A binder to this face of the Bacillaceae response regulator stage 0 sporulation protein F had to deal with hydrocarbon and charge at close quarters. Helical leucines and isoleucines lay beside acidic side chains, a histidine and a loop bearing proline and phenylalanine. Covering the nonpolar groups would release water, but burying a carboxylate without a hydrogen-bonding partner would carry a cost. All structures and binding outcomes described here came from a structure prediction model, and none was measured experimentally.

The target sequence was: MVILVVDDEIGIRLLLEDILSHEGFTVITAENGKEALKQIEIHSIDLMMLDYKLPIIDGIEVVQHLHKNNCGIPVILMSGLIETASEKTENFPQVKSLLEKPFDIQKVVQLVKDILAKSS

The starting nanobody was: QVQLQESGGGLVQAGGSLRLSCAASGTSFIILVAGWYRQAPGKERELVAGIGIFGPTKYADSVKGRFTISRDNAKNTVYLQMNSLKPEDTAVYYCAVMVQFLSGEGGYASYWGQGTQVTVSS

Structure prediction before any mutation:
């Protein structure tokens, strides 16, 4: 199972890579939306953890790209502004969950496992 | 607020060793994850090594087998042991950490060190 982590903050990328790799997932990272879209084309991604606010191409634009291209990659959207992110993404079935920052590490692992179990 | 103090850089002959240290200080926190990055003149910054809660997570291919990242949680310090150094390892090395604050509601923040020069002469 391959997880793409998209966040412009180095600490978040290192943290999620650490905990998800420990659980046996393969983790790929991107620091902006443009890089994320490139990784989706290169790799078979099973789940994307996506920051709502990103430089260059933001998180909502990445979700819009997935929708336009009928890409069914499940998305966990991460945000410090959960209400705004909820409103902007309510019409995108790719977005399976919203995760408020700062988040609980154990709940992140369980959320990822729950979403991947439903997709299989 | 957290401050990072990098040390251990300097000039060394090819084949030699250096140990970089990154000591974090400040208000009640723990280090969750950390990494060492480097940037040589005219080149892009690259991740050298990363370490998390469960130990080392990543090494650049160019340093595998020669560099070891480690941490001492009691001292809030991250280390990079650099062995068998090559002129190509010459760069400014930066420590980056993500901390979790222990006061109030908690929270996370990332910090960068100011950098320490490593120069490897042939």
């Amino acid at each position: 199972m391959v997880i793409l982590v998209v966040d412009d903050e180095i600490g978040i990328r290192l943290l999620l890579e650490d905990i998800l790799s420990h659980e046996g997932f393969t983790v790929i990272t991107a620091e902006n939306g443009k890089e994320a879209l490139k990784q989706i084309e290169i790799h078979s991604i099973d789940l994307m953890m996506l920051d709502y606010k990103l430089p260059i191409i933001d998180g909502i634009e990445v979700v819009q790209h997935l929708h336009k291209n009928n890409c069914g990659i499940p998305v966990i959207l991460m945000s410090g502004l959960i209400e705004t992110a909820s409103e902007k993404t309510e019409n995108f079935p790719q977005v399976k969950s919203l995760l408020e920052k700062p988040f609980d590490i154990q709940k992140v692992v369980q959320l990822v496992k729950d979403i991947l179990a439903k997709s299989s | 607020q957290v401050q990072l103090q990098e040390s251990g850089g300097g000039l060394v002959q090819a084949g030699g060793s250096l140990r970089l240290s990154c000591a974090a200080s400040g208000t009640s926190f723990i280090i969750l994850v950390a990494g060492w990055y480097r940037q040589a003149p005219g080149k892009e910054r690259e991740l050298v090594a990363g370490i998390g809660i469960f130990g080392p997570t990543k090494y650049a291919d160019s340093v595998k087998g020669r560099f070891t990242i480690s941490r001492d949680n009691a001292k809030n310090t991250v280390y990079l042991q650099m062995n068998s150094l090559k002129p190509e390892d010459t760069a400014v090395y930066y420590c980056a950490v993500m901390v979790q604050f222990l006061s109030g509601e908690g929270g996370y923040a990332s910090y960068w060190g100011q950098g320490t020069q490593v120069t490897v002469s042939s």

Residues were numbered sequentially along each chain, without an antibody numbering scheme. Every mutation was made in the nanobody, and each candidate was compared with the template, the best design up to that point.

The first candidate had methionine in place of Leu32, leucine in place of Phe54 and glutamate in place of Ser110, and ranked far worse. Leu32, in CDR1, had rested on target Leu15, and Phe54, in CDR2, on target His22. Ser110, in CDR3, had hydrogen-bonded to target Glu9 and the Gly11 backbone. Glutamate might have been repelled by Glu9 in that arrangement, but no reliable complex emerged to show it.

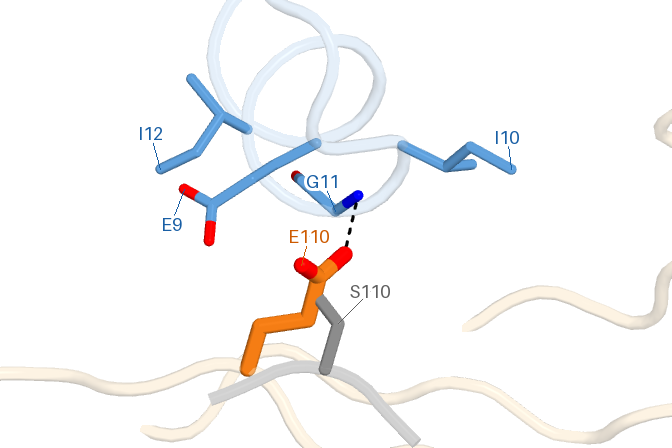
Glutamate in place of Ser110 near target Glu9 and Gly11, with the old side chain gray, the new one orange and target residues blue. In every panel, a dashed line is a polar contact in that particular model; a bond that most other predictions lack is treated as absent in the text.

Phenylalanine in place of Val33, tryptophan in place of Tyr108 and glycine in place of Ser110 were together predicted to be deleterious. Val33 had touched target Leu14, Leu15 and Asp18, while Tyr108 had met target Pro102 and hydrogen-bonded to the Phe103 backbone. The new binding mode was uncertain, but both contacts had been enlarged and the serine hydroxyl removed.

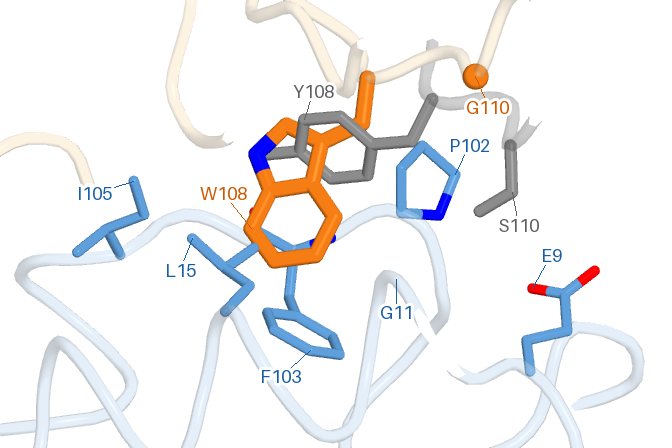
Tryptophan in place of Tyr108 and glycine in place of Ser110, with target Glu9, Pro102 and Phe103.

With histidine in place of Phe54 and arginine in place of both Gln100 and Ser103, predicted affinity increased greatly. Histidine kept a ring against target His22 and added hydrogen bonds to target Asp18 from its backbone and side chain, the latter impossible for phenylalanine. Arg100 only grazed target Gln106 and Arg103 made no lasting contact, so histidine was the likeliest contributor, though unproven. The nanobody also shifted: Leu32 reached target Ile105, framework Leu47 replaced Trp112 on target Ile10, and Ser110 lost its bond to Glu9. This candidate became the template.

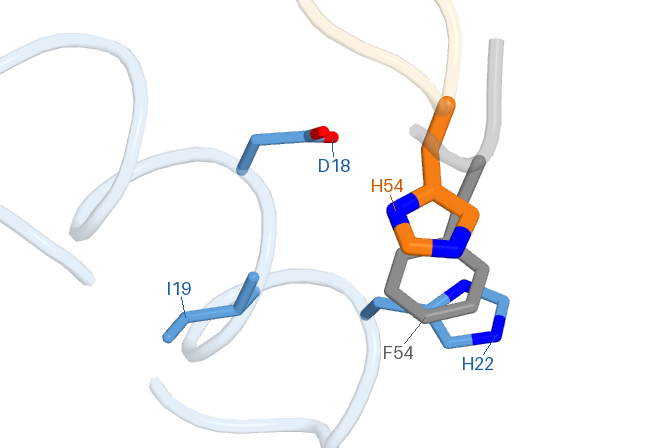
Histidine in place of Phe54, with target Asp18, Ile19 and His22.

Tyrosine in place of Gly106, arginine in place of Gly107 and leucine in place of Tyr108 were predicted to diminish binding sharply. Gly106 had shared a backbone hydrogen bond with target Ile105, and Tyr108 had spanned target Ile12, Leu15, Pro102 and Phe103. No dependable complex was obtained, perhaps because the ring was lost or the loop reshaped.

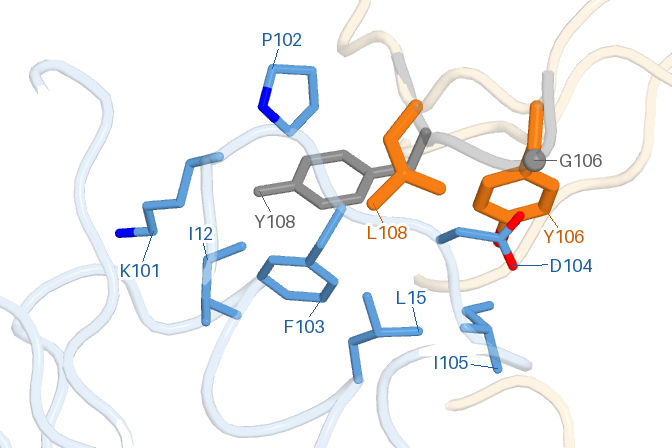
Leucine in place of Tyr108 and tyrosine in place of Gly106, with target Ile12, Leu15, Phe103 and Ile105.

A candidate with histidine in place of Val33 and leucine in place of His54 came out far behind in the prediction. It could not be placed with confidence. It put a polar ring where valine had met target Leu14 and Leu15, and a hydrocarbon where histidine had bonded to target Asp18, plausibly mismatching both surfaces.

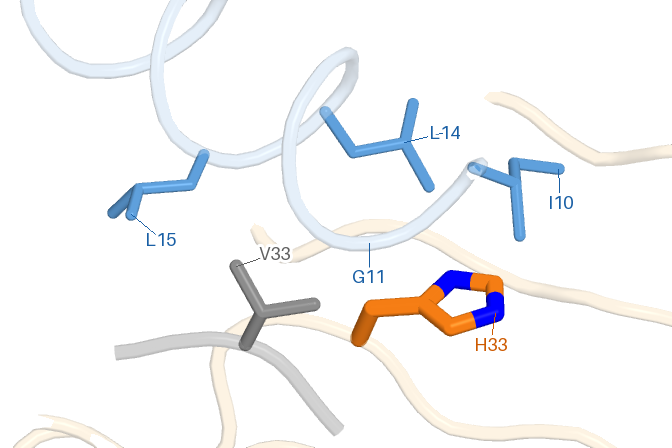
Histidine in place of Val33, with target Leu14 and Leu15.

Proline in place of both Glu105 and Gly106 was predicted to be beneficial. Position 105 of the nanobody made no stable contact before or after, while position 106 traded its backbone bond with target Ile105 for packing against target Asp104. That exchange did not obviously explain the gain, although the prolines may have stiffened CDR3 in a useful shape. Both were carried into the template.

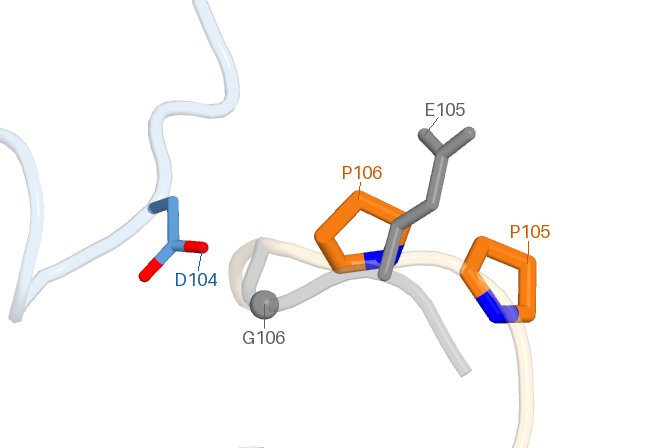
Proline in place of Gly106 and Glu105, with target Asp104.

Serine in place of Leu32, with alanine in place of Gly107, ranked much worse. Leu32 had bridged target Leu15 and Ile105, a nonpolar span probably beyond a small polar serine, and Gly107 had skimmed the target loop from Pro102 to Asp104. The modelled complex was too uncertain to separate their effects.

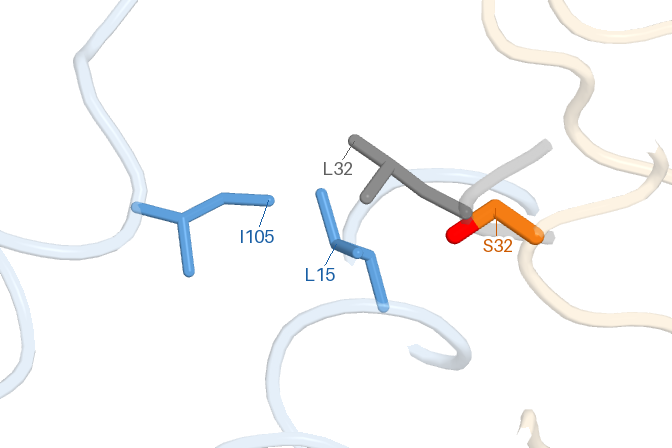
Serine in place of Leu32, with target Leu15 and Ile105.

Predicted affinity decreased steeply with tyrosine in place of Gly52, arginine in place of His54 and leucine in place of Lys58. Gly52 had lain just against target Leu14 and Asp18, where a ring might not fit. The candidate also gave up the histidine contacts with target Asp18 and His22. Leucine removed a positive charge near target Arg13, yet no credible complex resulted.

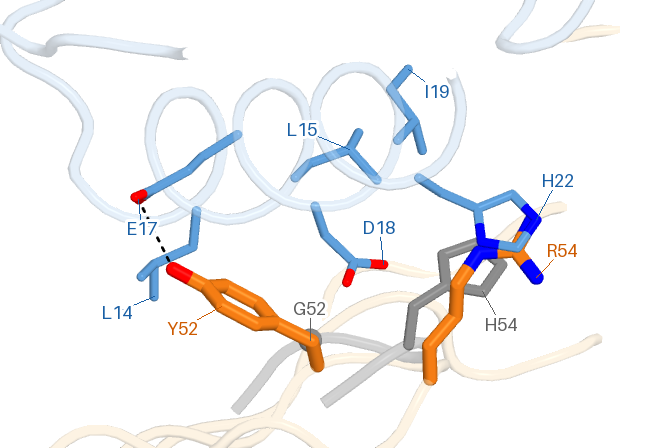
Arginine in place of His54 and tyrosine in place of Gly52, with target Leu14, Asp18 and His22.

The combination of asparagine in place of Ile53, arginine in place of Lys58 and tryptophan in place of Met98 ranked worse. Position 53 kept its backbone bond to target Asp18. Arg58 formed a salt bridge with target Glu17 but left target Ile10, and Trp98 hydrogen-bonded to target Glu9 but left target Ile12. The new polar contacts apparently did not repay the lost nonpolar packing.

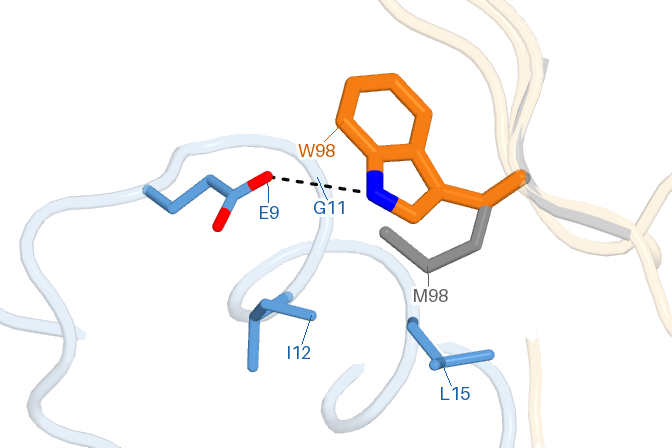
Tryptophan in place of Met98, with target Glu9, Gly11 and Ile12.

Valine in place of Leu32, aspartate in place of Gly52 and serine in place of Gly107 were predicted to be strongly deleterious. No trustworthy arrangement was found. Valine shortened the side chain that reached target Leu15 and Ile105, and aspartate would probably have faced the like charge of target Asp18.

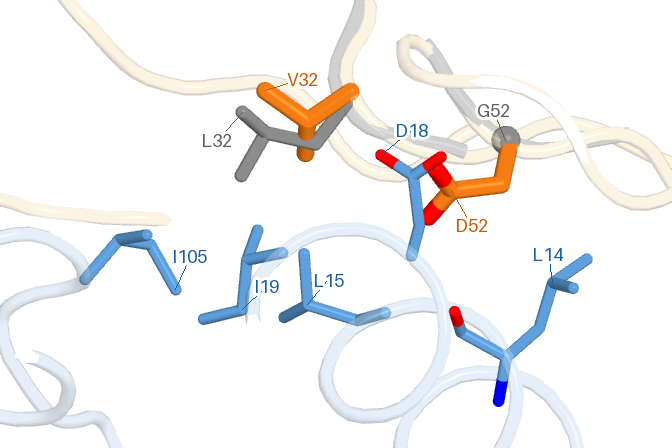
Valine in place of Leu32 and aspartate in place of Gly52, overlaid on the template's pose, with target Leu15, Asp18 and Ile105.

Alanine in place of Gly107 and asparagine in place of Tyr108 left the next candidate far behind in the prediction. Neither new residue held a contact, whereas tyrosine had covered target Ile12, Leu15, Pro102 and Phe103. The nanobody moved, gaining CDR2 contacts with target Glu17 and Asp18 but losing the packing of Leu32 and Leu47. This suggested that the CDR3 segment helped to anchor the whole interface.

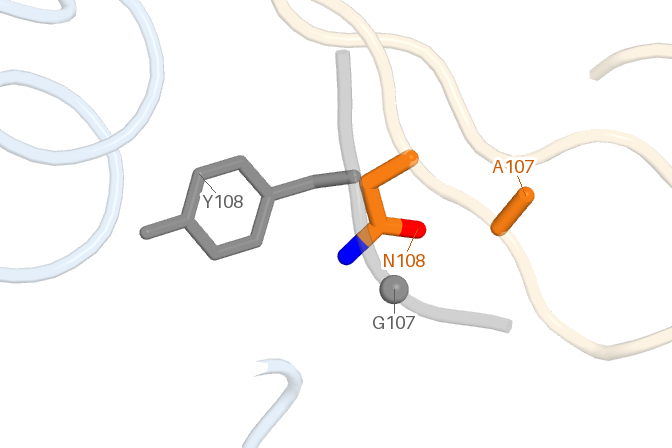
Asparagine in place of Tyr108 and alanine in place of Gly107, with the old binder overlaid on the new pose and no target residue near enough to draw.

A candidate carrying valine in place of Leu32, proline in place of Gly50 and glutamate in place of Gly55 ranked far worse. Its position on the target was unresolved. Besides the shortened leucine, proline could have distorted the backbone beside target Leu14, and glutamate brought a negative charge toward target Asp18.

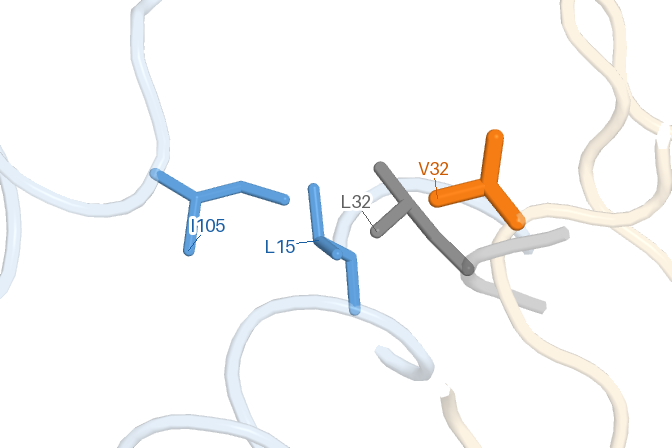
Valine in place of Leu32, with target Leu15 and Ile105.

With lysine in place of Gly55 and alanine in place of both Met98 and Gly107, predicted affinity decreased greatly. Despite its complementary charge, lysine did not engage target Asp18. Ala98 kept target Gly11 but no longer reached Ile12. The nanobody shifted, and although Tyr108 regained its bond to the target Phe103 backbone, Leu32 left Ile105, Leu47 left Ile10 and His54 lost its backbone bond to Asp18.

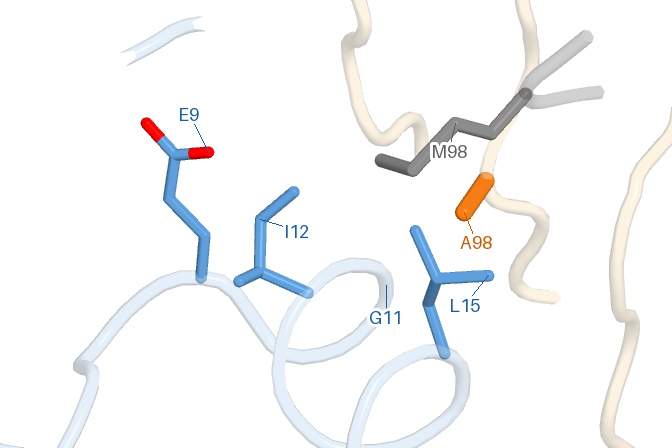
Alanine in place of Met98, with target Gly11, Ile12 and Leu15.

Threonine in place of Ser28, alanine in place of Pro56 and aspartate in place of Ser110 were predicted to boost binding. Unlike proline, alanine had a backbone NH, and it hydrogen-bonded to target Asp18 while still packing there. Gly55 also bonded to Asp18 through its backbone and His54 reached target Ile19, although Met98 left target Ile12. Positions 28 and 110 made no stable contact before or after, so alanine was the probable source of the gain. This candidate became the template.

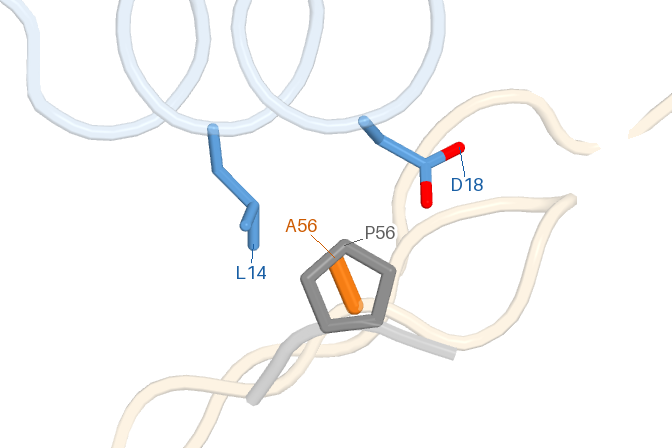
Alanine in place of Pro56, with target Leu14 and Asp18.

Phenylalanine in place of Val33, threonine in place of Pro106 and leucine in place of Tyr108 ranked much worse. Phe33 added a contact with target Gly11, but Thr106 merely brushed target Asp104, and Leu108, despite a backbone bond to target Phe103, missed Ile12 and Pro102. Gly55 lost its bond to target Asp18, and Asp110 approached the like charge of target Glu9. The damage thus seemed spread across the interface.

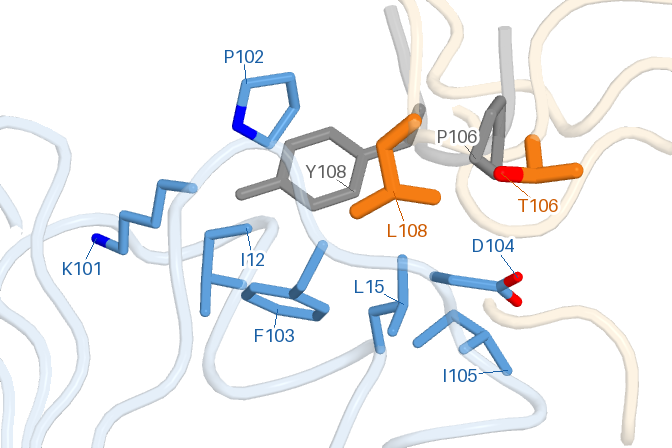
Leucine in place of Tyr108 and threonine in place of Pro106, with target Ile12, Pro102, Phe103 and Asp104.

Glutamate in place of Gly52, methionine in place of Ile53 and asparagine in place of Gly55 were predicted to diminish binding severely. Ile53 and Gly55 had both offered their backbones to target Asp18. An adjacent acid or a changed turn might have disrupted those bonds, but the model gave no firm placement.

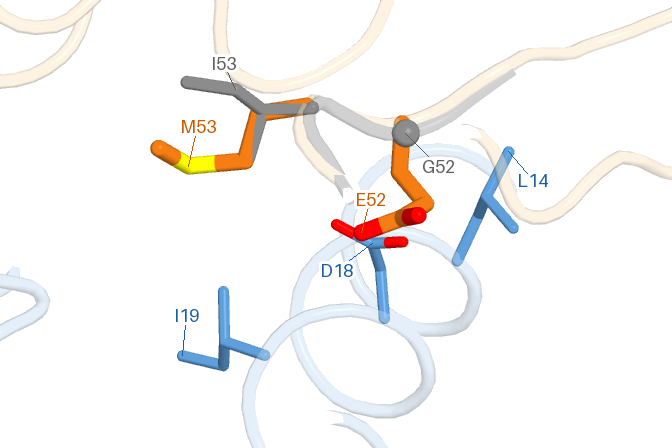
Glutamate in place of Gly52 and methionine in place of Ile53, overlaid on the template's pose, with target Leu14 and Asp18.

Arginine in place of Ile53, threonine in place of His54 and lysine in place of Gly107 came out far behind in the prediction. The complex was again uncertain. Threonine probably could not match the reach of histidine across target Asp18, Ile19 and His22, and positive charges near target Asp18 and Asp104 did not compensate.

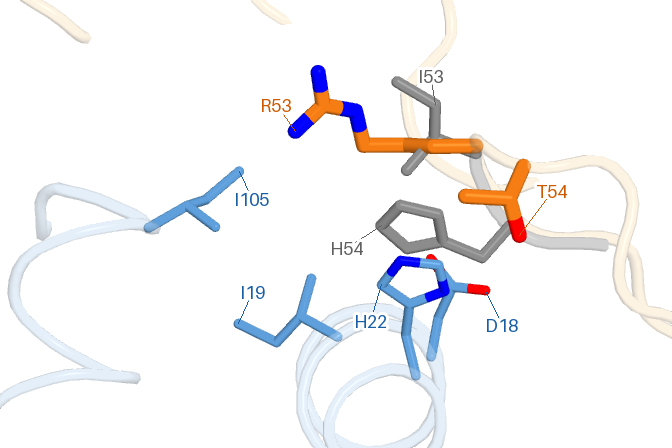
Threonine in place of His54 and arginine in place of Ile53, with target Asp18, Ile19 and His22.

Lysine in place of Arg100, with tyrosine in place of Gly107, was predicted to be deleterious. Lysine lost the faint contact with target Gln106, while tyrosine packed against target Pro102, Phe103 and Asp104, which glycine had only skimmed. The contacts did not explain the decline, though the loop may have needed glycine's flexibility.

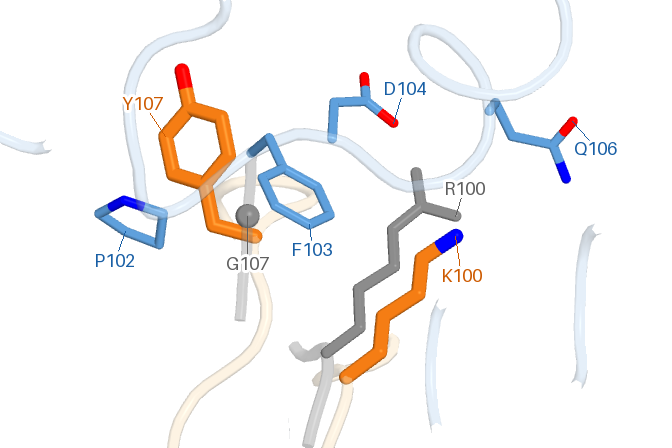
Tyrosine in place of Gly107 and lysine in place of Arg100, with target Pro102, Phe103, Asp104 and Gln106.

The best design overall carried Thr28, His54, Ala56, Arg100, Arg103, Pro105, Pro106 and Asp110. It ranked far better than the starting nanobody, with moderate confidence in its predicted interface.

Its sequence was: QVQLQESGGGLVQAGGSLRLSCAASGTTFIILVAGWYRQAPGKERELVAGIGIHGATKYADSVKGRFTISRDNAKNTVYLQMNSLKPEDTAVYYCAVMVRFLRGPPGYADYWGQGTQVTVSS

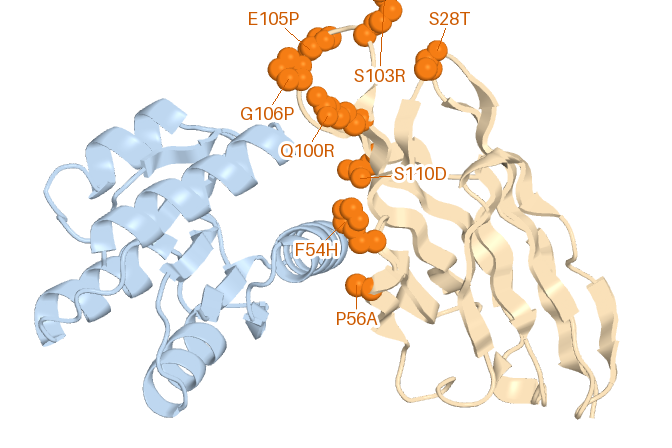
The final complex, with the target pale blue, the nanobody pale orange and side chains that differ from the start as orange spheres.

No mutation was tested alone, so preferences at single positions remained inferences. The predictions favored a CDR2 turn whose backbone, from Ile53 to Ala56, hydrogen-bonded to target Asp18, with histidine at 54 covering target Ile19 and His22, glycine at 52 and 55, and alanine rather than proline at 56. They favored aliphatic side chains over the target's helices: Leu32 on Leu15 and Ile105, Val33 on Leu14 and Leu15, Met98 on Gly11 and Leu15, and Leu47 and the stem of Lys58 on Ile10. At the target's loop they favored a nanobody proline at 106 against Asp104, glycine at 107, and tyrosine at 108 reaching from Ile12 and Leu15 to Pro102 and Phe103. They disfavored candidates that placed acids or bulk beside target Asp18, shortened Leu32, put a ring at position 33, replaced Gly107 or Tyr108, or gave up nonpolar packing for peripheral polar contacts.